Nanobody substitutions against a Lachnospiraceae DUF3783 domain-containing protein

The nanobody covered a glutamate-rich helix on this DUF3783 domain-containing protein, along with a short strand and a loop bearing a tryptophan. Nothing here was measured: the structures and binding outcomes are all predictions.

Target: MKQNGAVYFYNLNSERGRKIRMLCLTLGLKIRVVDRAQYTEAIGAIAGVPGYSLSGETYKGEGFEDEMLILKGFTGGMLDSFLHGFRKMKIQPVALKAVLTEANCGWNSLELHDELVKEHESMHSQTPSEVTDNKETE

Starting nanobody: QLQLVESGGGLVQAGGSLRLSCTASGSSRFMGWFRQGPGKEREFVAYIILNGGRTYYADSVKGRFTISRDNAKNTLYLQMNSLKSEDTAVYYCAAQISLATFIFVWGKGTRVTVSS

The predicted pose of the binder on its target:
């Protein structure tokens, strides 16, 4: 059996965060909280991706206050279920979400946050995410 | 439909250099190079973000490879210096439409062979 997906939580110590954790438990998703002290670590290292090691250095800057989620090990079907769960449980969506990929494993949380903010602002014209592609069947 | 076409691969001796090109039929904010060596899984090589030009490299190529982009020509480059036999692979140009998707658009690849 392949490992289940994991969800990495940023700045979600709220009632919404609690509901999202509940959704994760219902779907069998692992829950991880990313501390500001780790914001300069490679995300792949935080997520335990082979080839990435934690540096052990502590980030002491201000970070960011935006809520953010990183999704590791999701299939298109798992992503659909997760997003549907927000509607079913009446959870207000988290605007800043990214999927962990080979290309962004080396990014840190500050860099990812910057790019997600830019992407979110550019997508206010409401183009749906491409989350259910059949690419995985190859 | 974004389409990507690589060129510039070939045979080169260890220590030599090659420059790969990837011509794109459109634009994407996120573009990069991946490679697949004989009997290996495809692996990340380098990535560039269109605005601002931030670049990221796999540890195995840092200091030897340089990714760049010519926006006027819609062309992505990979300058490969100090080549090693371990760099032998088919190199693929790739583009990612959104950080919220695991879907990449891929080129057909260009072969690089590094002889010792």
């Amino acid at each position: 059996m392949k490992q289940n997906g994991a969800v990495y939580f940023y700045n979600l110590n709220s009632e919404r965060g609690r509901k999202i954790r509940m959704l994760c438990l219902t779907l069998g998703l692992k829950i991880r909280v990313v501390d500001r002290a780790q914001y300069t670590e490679a995300i792949g290292a935080i997520a335990g991706v082979p080839g990435y090691s934690l540096s052990g250095e502590t980030y002491k800057g201000e970070g960011f206050e935006d809520e953010m989620l990183i999704l590791k090990g999701f299939t298109g079907g798992m992503l659909d279920s997760f997003l549907h769960g927000f509607r079913k449980m009446k959870i207000q969506p988290v605007a800043l979400k990214a999927v962990l990929t080979e290309a962004n494993c080396g990014w840190n949380s500050l860099e990812l946050h910057d790019e997600l903010v830019k992407e979110h602002e550019s997508m206010h014209s409401q183009t749906p995410s491409e989350v259910t592609d059949n690419k995985e069947t190859e | 439909q974004l389409q990507l076409v690589e060129s510039g691969g070939g045979l080169v001796q260890a220590g030599g250099s090659l420059r790969l090109s990837c011509t794109a039929s459109g634009s994407s904010r996120f573009m990069g190079w991946f490679r697949q060596g004989p009997g290996k899984e495809r692996e990340f090589v380098a990535y560039i973000i269109l605005n601002g030009g931030r670049t990221y490299y796999a540890d195995s190529v840092k200091g030897r490879f340089t990714i760049s982009r010519d926006n006027a020509k819609n062309t992505l480059y990979l300058q490969m210096n100090s080549l090693k036999s371990e760099d032998t692979a088919v190199y693929y140009c790739a583009a990612q439409i959104s950080l919220a998707t695991f879907i990449f658009v891929w080129g057909k690849g260009t072969r690089v062979t590094v002889s010792s």

Numbering is sequential along each chain, with no antibody scheme. Every substitution was in the binder, and each step was compared with the working design, the best one so far.

Step 1 changed Arg54 to Lys and Ser98 to Gly. Arg54 had formed salt bridges with target Asp114 and Glu115, and Ser98 a hydrogen bond with target Glu119. The pair was expected to hurt badly and was dropped. No reliable pose emerged, perhaps because both polar contacts suffered.

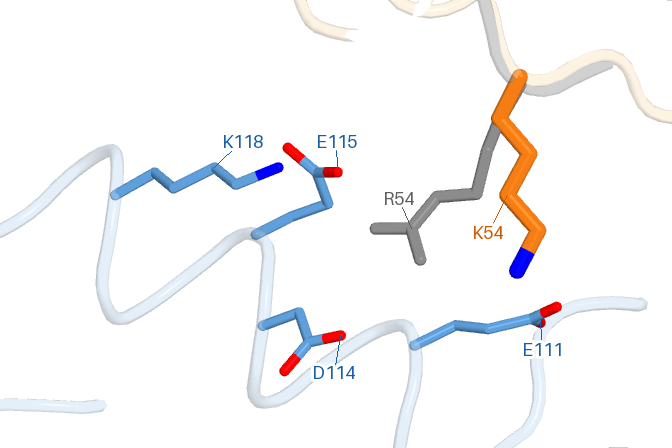
Arg54 to Lys, overlaid on the earlier pose near target Asp114 and Glu115, with the old side chain gray, the new one orange and target residues blue. In every panel, a dashed line is a polar contact in that particular model; the text goes by what most predictions agree on, which may be fewer bonds.

Step 2 changed Arg29, which had a salt bridge to target Glu115, to Glu. This was expected to hurt greatly, so Arg stayed. The binder could not be placed with confidence, probably because the reversed charge repelled the acidic helix.

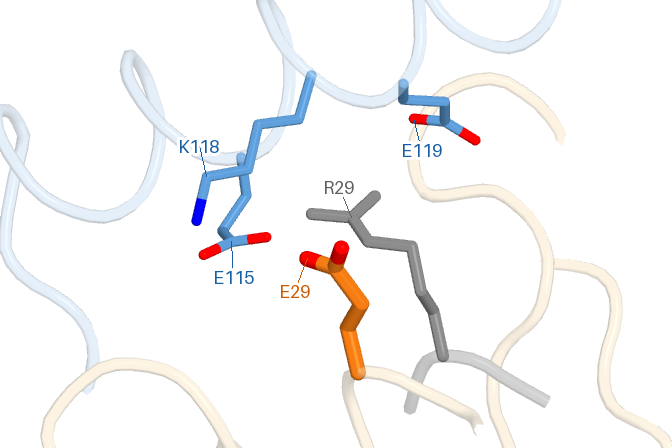
Arg29 to Glu, with target Glu115, Lys118 and Glu119.

Step 3 combined Phe102 to Gly with Ile103 to Pro. Phe102 had rested on target Thr75, Gly76 and Val99, while Ile103 had no steady partner. Predicted binding was about unchanged, and neither was kept. Gly102 only grazed Val99, so either the ring was dispensable or gains elsewhere, including an Arg54 salt bridge to target Glu111, compensated.

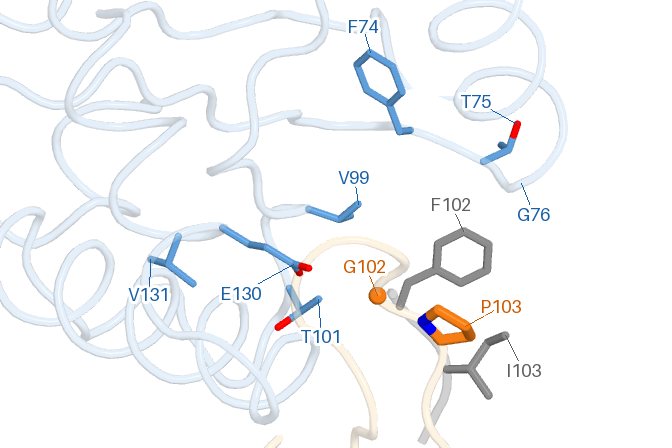
Phe102 to Gly and Ile103 to Pro, with target Thr75, Gly76 and Val99.

Step 4 changed Phe30, which lay against target Trp107, to Tyr. This was expected to help greatly and entered the working design. Tyr30 packed against target Glu119 and hydrogen-bonded to it, and binder Arg29 also reached that residue. The added hydroxyl likely supplied a donor for the carboxylate while preserving the ring.

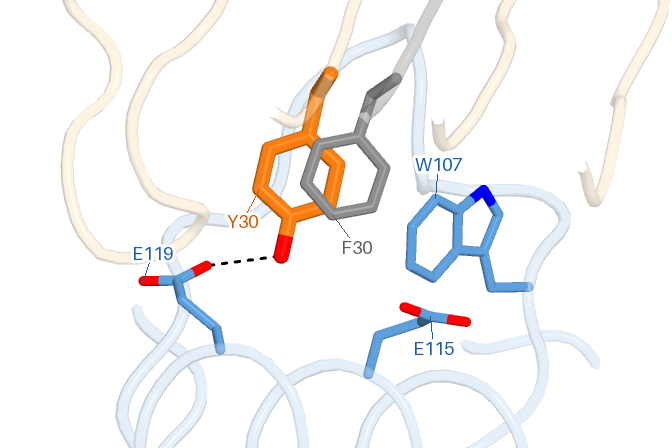
Phe30 to Tyr, with target Trp107, Glu115 and Glu119.

Step 5 tried Tyr30 to Arg and Ala100 to Ser. Tyr30 had held target Glu119, and Ala100 had only brushed the target. The pair was expected to hurt and was discarded. Arg30 touched target Trp107 and formed salt bridges with Glu115 and Glu119, Ser100 stayed peripheral, and binder Arg29 lost its Glu119 contact. Extra charge pairing may have been a poor substitute for the ring's fit.

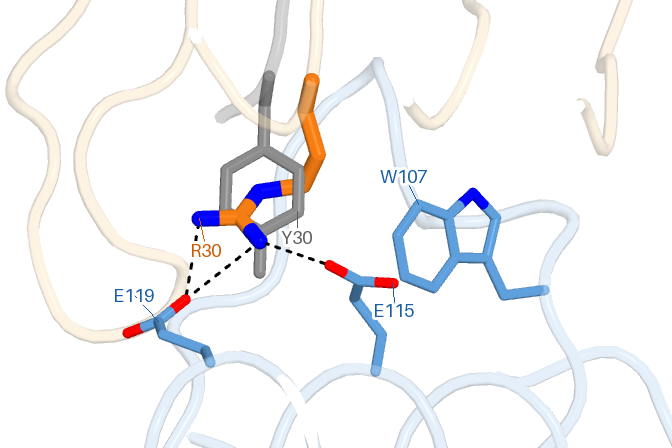
Tyr30 to Arg, with target Trp107, Glu115 and Glu119.

Step 6 changed Ile49 to Arg and Tyr56 to Phe. Both had leaned on target Trp107, with Ile49 also touching Glu115. Together they were expected to hurt severely and were rejected. There was no dependable pose, but a long, charged arginine plausibly disrupted packing around the tryptophan, and the missing hydroxyl may have contributed.

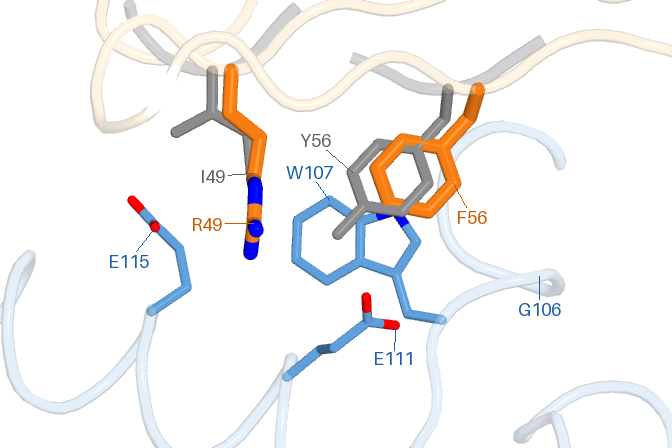
Ile49 to Arg and Tyr56 to Phe, with target Trp107, Glu111 and Glu115.

Step 7 paired Asn51 to Ser with Ile97 to Gln. Asn51 had skimmed target Glu115 and Lys118, and Ile97 had skimmed Glu119. The pair was expected to help, and both were carried forward. Ser51 hydrogen-bonded to Lys118, while Gln97 stayed marginal. That bond is a plausible cause, though neither substitution was tested alone.

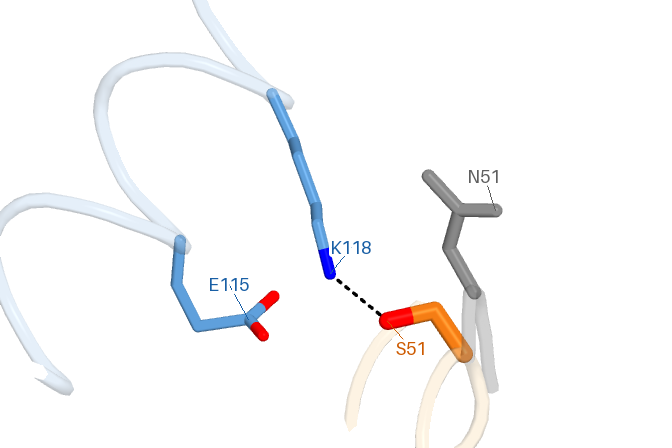
Asn51 to Ser, with target Glu115 and Lys118.

Step 8 changed Tyr47 to Val and Leu99 to Phe. Tyr47 had covered target Ala103 and Trp107. Leu99 had nestled against target Trp107 and Leu116, its backbone hydrogen-bonding to Val99 and Glu119. This was expected to hurt badly and was dropped. No convincing pose formed, possibly because the rigid ring did not fit the leucine's space.

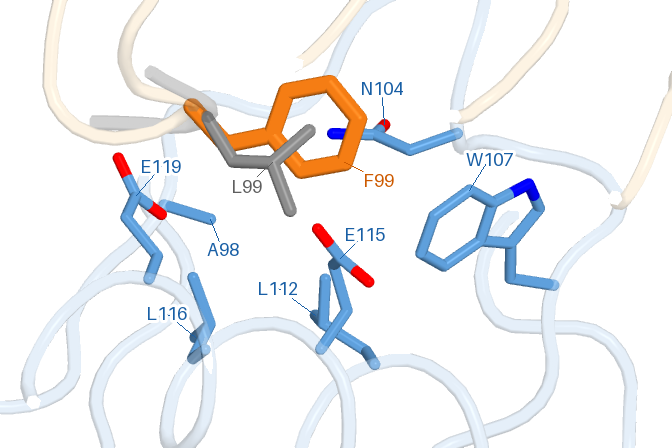
Leu99 to Phe, with target Trp107, Leu116 and Glu119.

Step 9 repeated Tyr47 to Val, now with Ser98 to Arg, replacing a hydrogen-bond partner of target Glu119. The expected effect was neutral, and the working design stood. Val47 kept target Ala103 but lost Trp107, while Arg98 met target Met123. This tolerance of valine suggests that Phe99 was the main problem in step 8.

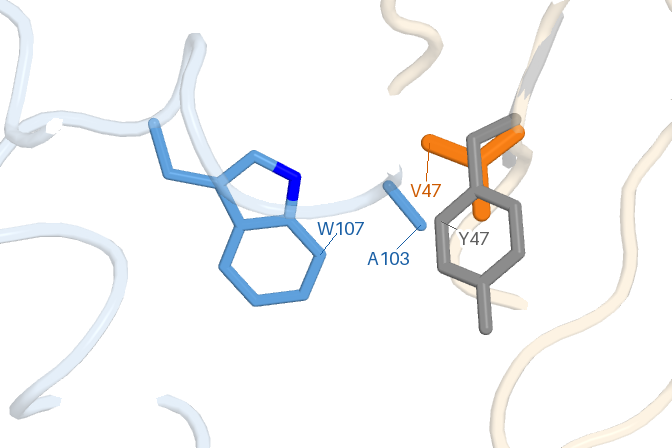
Tyr47 to Val, with target Ala103 and Trp107.

Step 10 tried Tyr30 to Leu and Phe102 to Tyr. Tyr30 had contacted target Trp107, Glu115 and Glu119, and Phe102 a target patch including Phe74, Leu79 and Val99. The pair was expected to hurt greatly and was rejected. The pose was uncertain. Losing Tyr30's ring and hydrogen bond is a likely cause, though the hydroxyl at 102 could also have interfered.

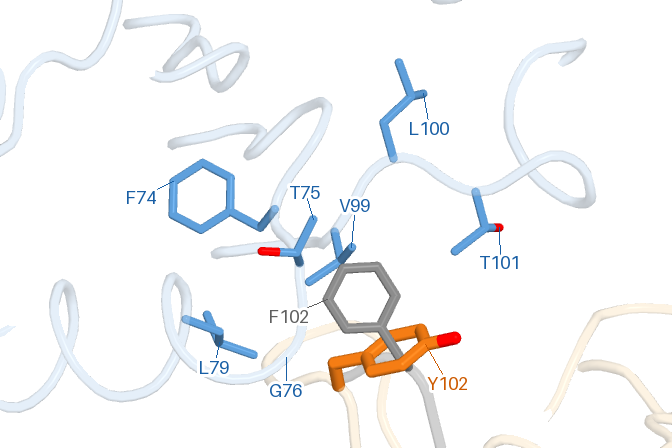
Phe102 to Tyr, with target Phe74, Leu79 and Val99.

Step 11 changed Ala100 to Lys and Phe104 to Val. Ala100 had lightly touched the target strand and Leu79, and Phe104 had grazed target Thr101. This was expected to hurt severely, so neither stayed. Lys100 reached target Leu116 and His120, and Val104 met Thr101, but the binder shifted, and its Arg29, Tyr30 and Phe44 lost contacts. Accommodating the long lysine may have displaced them.

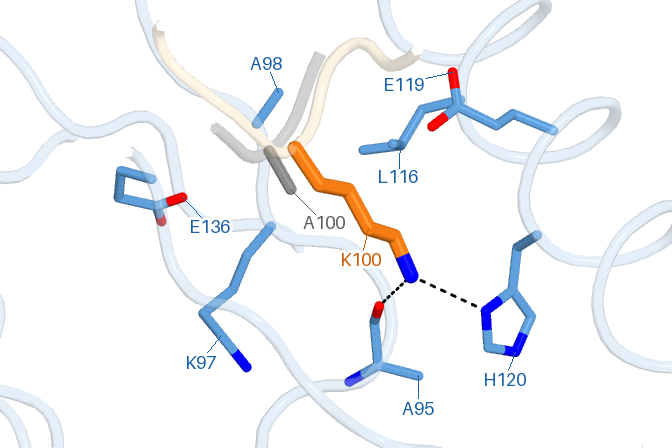
Ala100 to Lys, with target Leu116, Glu119 and His120.

Step 12 combined Arg29 to Trp with Gln97 to Arg. Arg29 had lain against target Glu119 and hydrogen-bonded to Ser122, while Gln97 hardly reached Glu119. The pair was expected to hurt and was set aside. Trp29 merely rested on Ser122, Arg97 made only glancing contacts, and binder Tyr30 lost target Trp107. As in step 2, removing positive charge at 29 probably mattered.

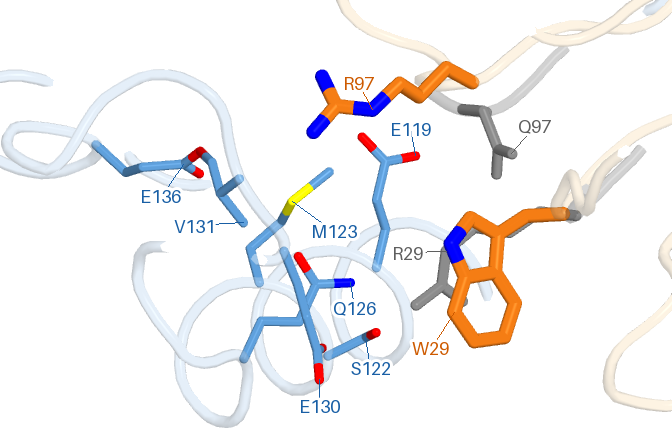
Arg29 to Trp and Gln97 to Arg, with target Glu119, Ser122 and Met123.

Step 13 changed Tyr30 to Asn and Leu99 to Gln. Both originals had engaged target Trp107 and Glu119. This was expected to hurt badly and was discarded. No trustworthy pose remained, presumably because polar amides could not replace the hydrophobic packing.

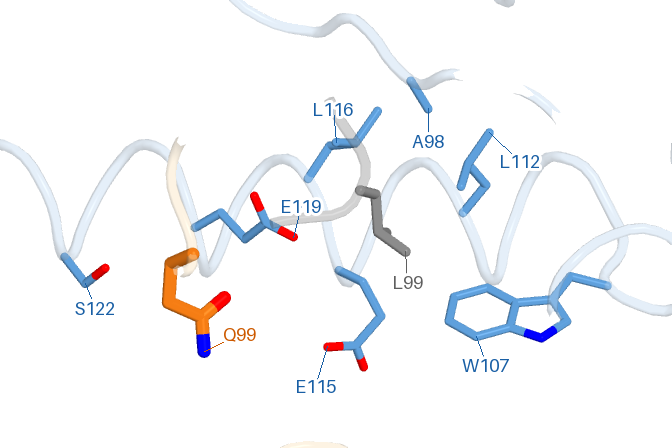
Leu99 to Gln, overlaid on the earlier pose, with target Trp107, Leu116 and Glu119.

Step 14 paired Gln97 to Arg with Phe102 to Gly. Gln97 had brushed target Glu119, and Phe102 had covered the patch around target Phe74 and Val99. The combination was expected to help and became the working design. Neither new residue made much contact, but binder Phe104 settled onto target Thr101 and Ala103. Glycine may have let the loop adjust, and arginine may have suited the acidic surface, although neither had brought a gain in its earlier pairing.

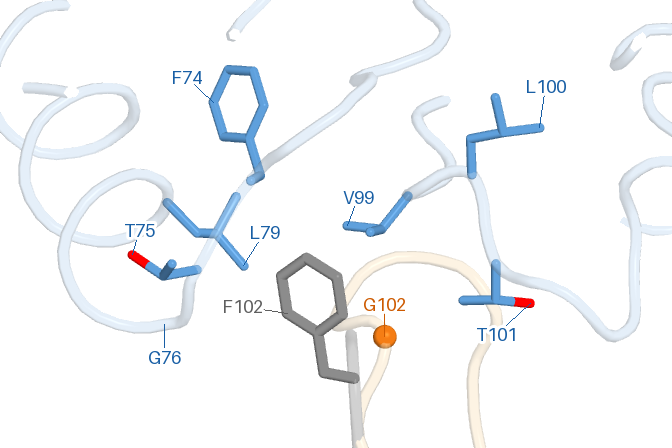
Phe102 to Gly, with target Phe74, Val99 and Thr101.

Step 15 changed Arg54 to Lys and Leu99 to Trp. Arg54 had by now paired with target Glu111, and Leu99 still lay against target Trp107 and Leu116. This was expected to hurt greatly and was dropped. Lys54 kept the salt bridge and Trp99 spread across more of the target, but binder Tyr30 and Tyr47 lost Trp107, and Tyr56 lost its hydrogen bond to Glu111. The bulky indole probably crowded out its neighbors.

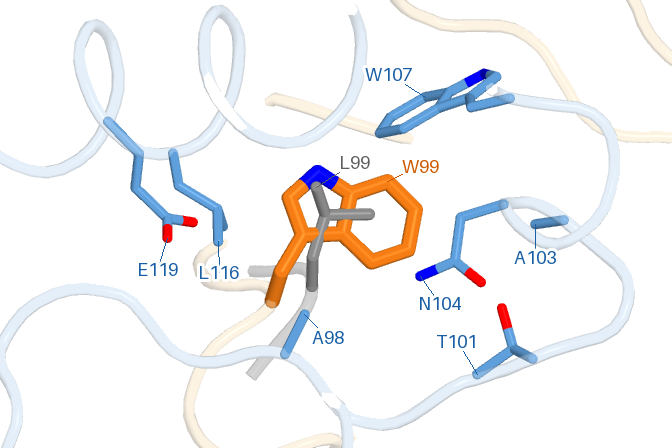
Leu99 to Trp, with target Ala103, Trp107 and Leu116.

Step 16 changed Tyr47, still on target Ala103 and Trp107, to Met. This was expected to make little difference, so Tyr remained. Methionine kept both contacts, suggesting that nonpolar packing was enough here.

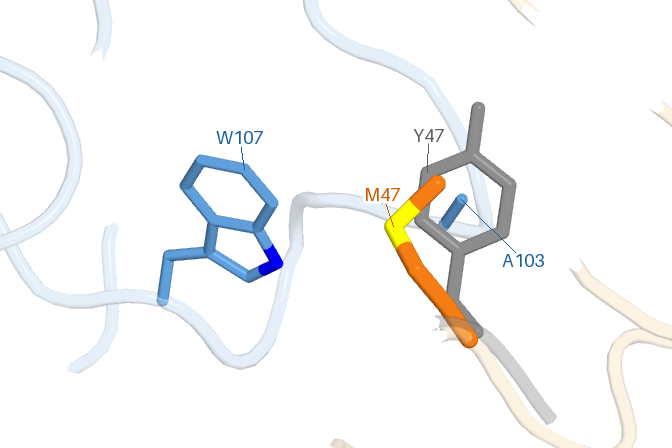
Tyr47 to Met, with target Ala103 and Trp107.

The best design overall came from step 14 and was predicted to bind far better than the start. It carried Phe30 to Tyr, Asn51 to Ser, Ile97 to Arg (by way of Gln) and Phe102 to Gly.

Final nanobody: QLQLVESGGGLVQAGGSLRLSCTASGSSRYMGWFRQGPGKEREFVAYIILSGGRTYYADSVKGRFTISRDNAKNTLYLQMNSLKSEDTAVYYCAAQRSLATGIFVWGKGTRVTVSS

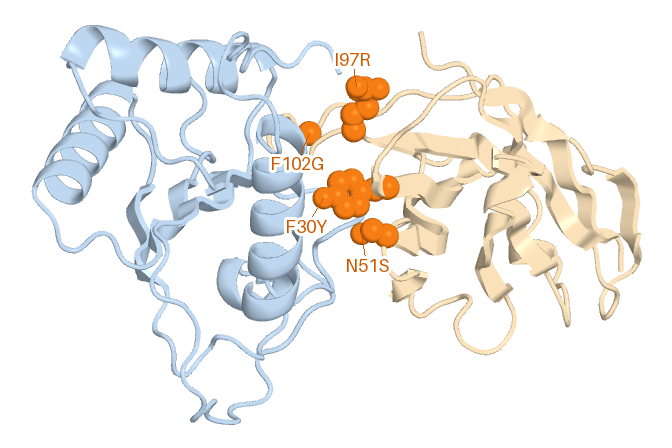
The final complex, with the target pale blue, the binder pale orange and side chains that differ from the start as orange spheres.

The predictions favored a binder that surrounds target Trp107 with hydrophobic side chains and offers donors and positive charge to the acidic helix. The clearest preferences, each tested alone, were Tyr at binder position 30 and Arg at 29. Paired substitutions pointed to a medium-sized aliphatic Leu99, its backbone bonded to the target strand, and to retaining Ile49 and Tyr56 against the tryptophan and Arg54 near target Glu111. Ser51, Arg97 and Gly102 were favored in combinations, and position 47 tolerated other nonpolar residues.

The predictions argued against negative charge at binder position 29 and, less directly, against losing the ring at 30, aromatic or polar residues at 99, and long charged side chains at 49 or 100. New contacts tended not to pay when they displaced those around target Trp107 and Glu119.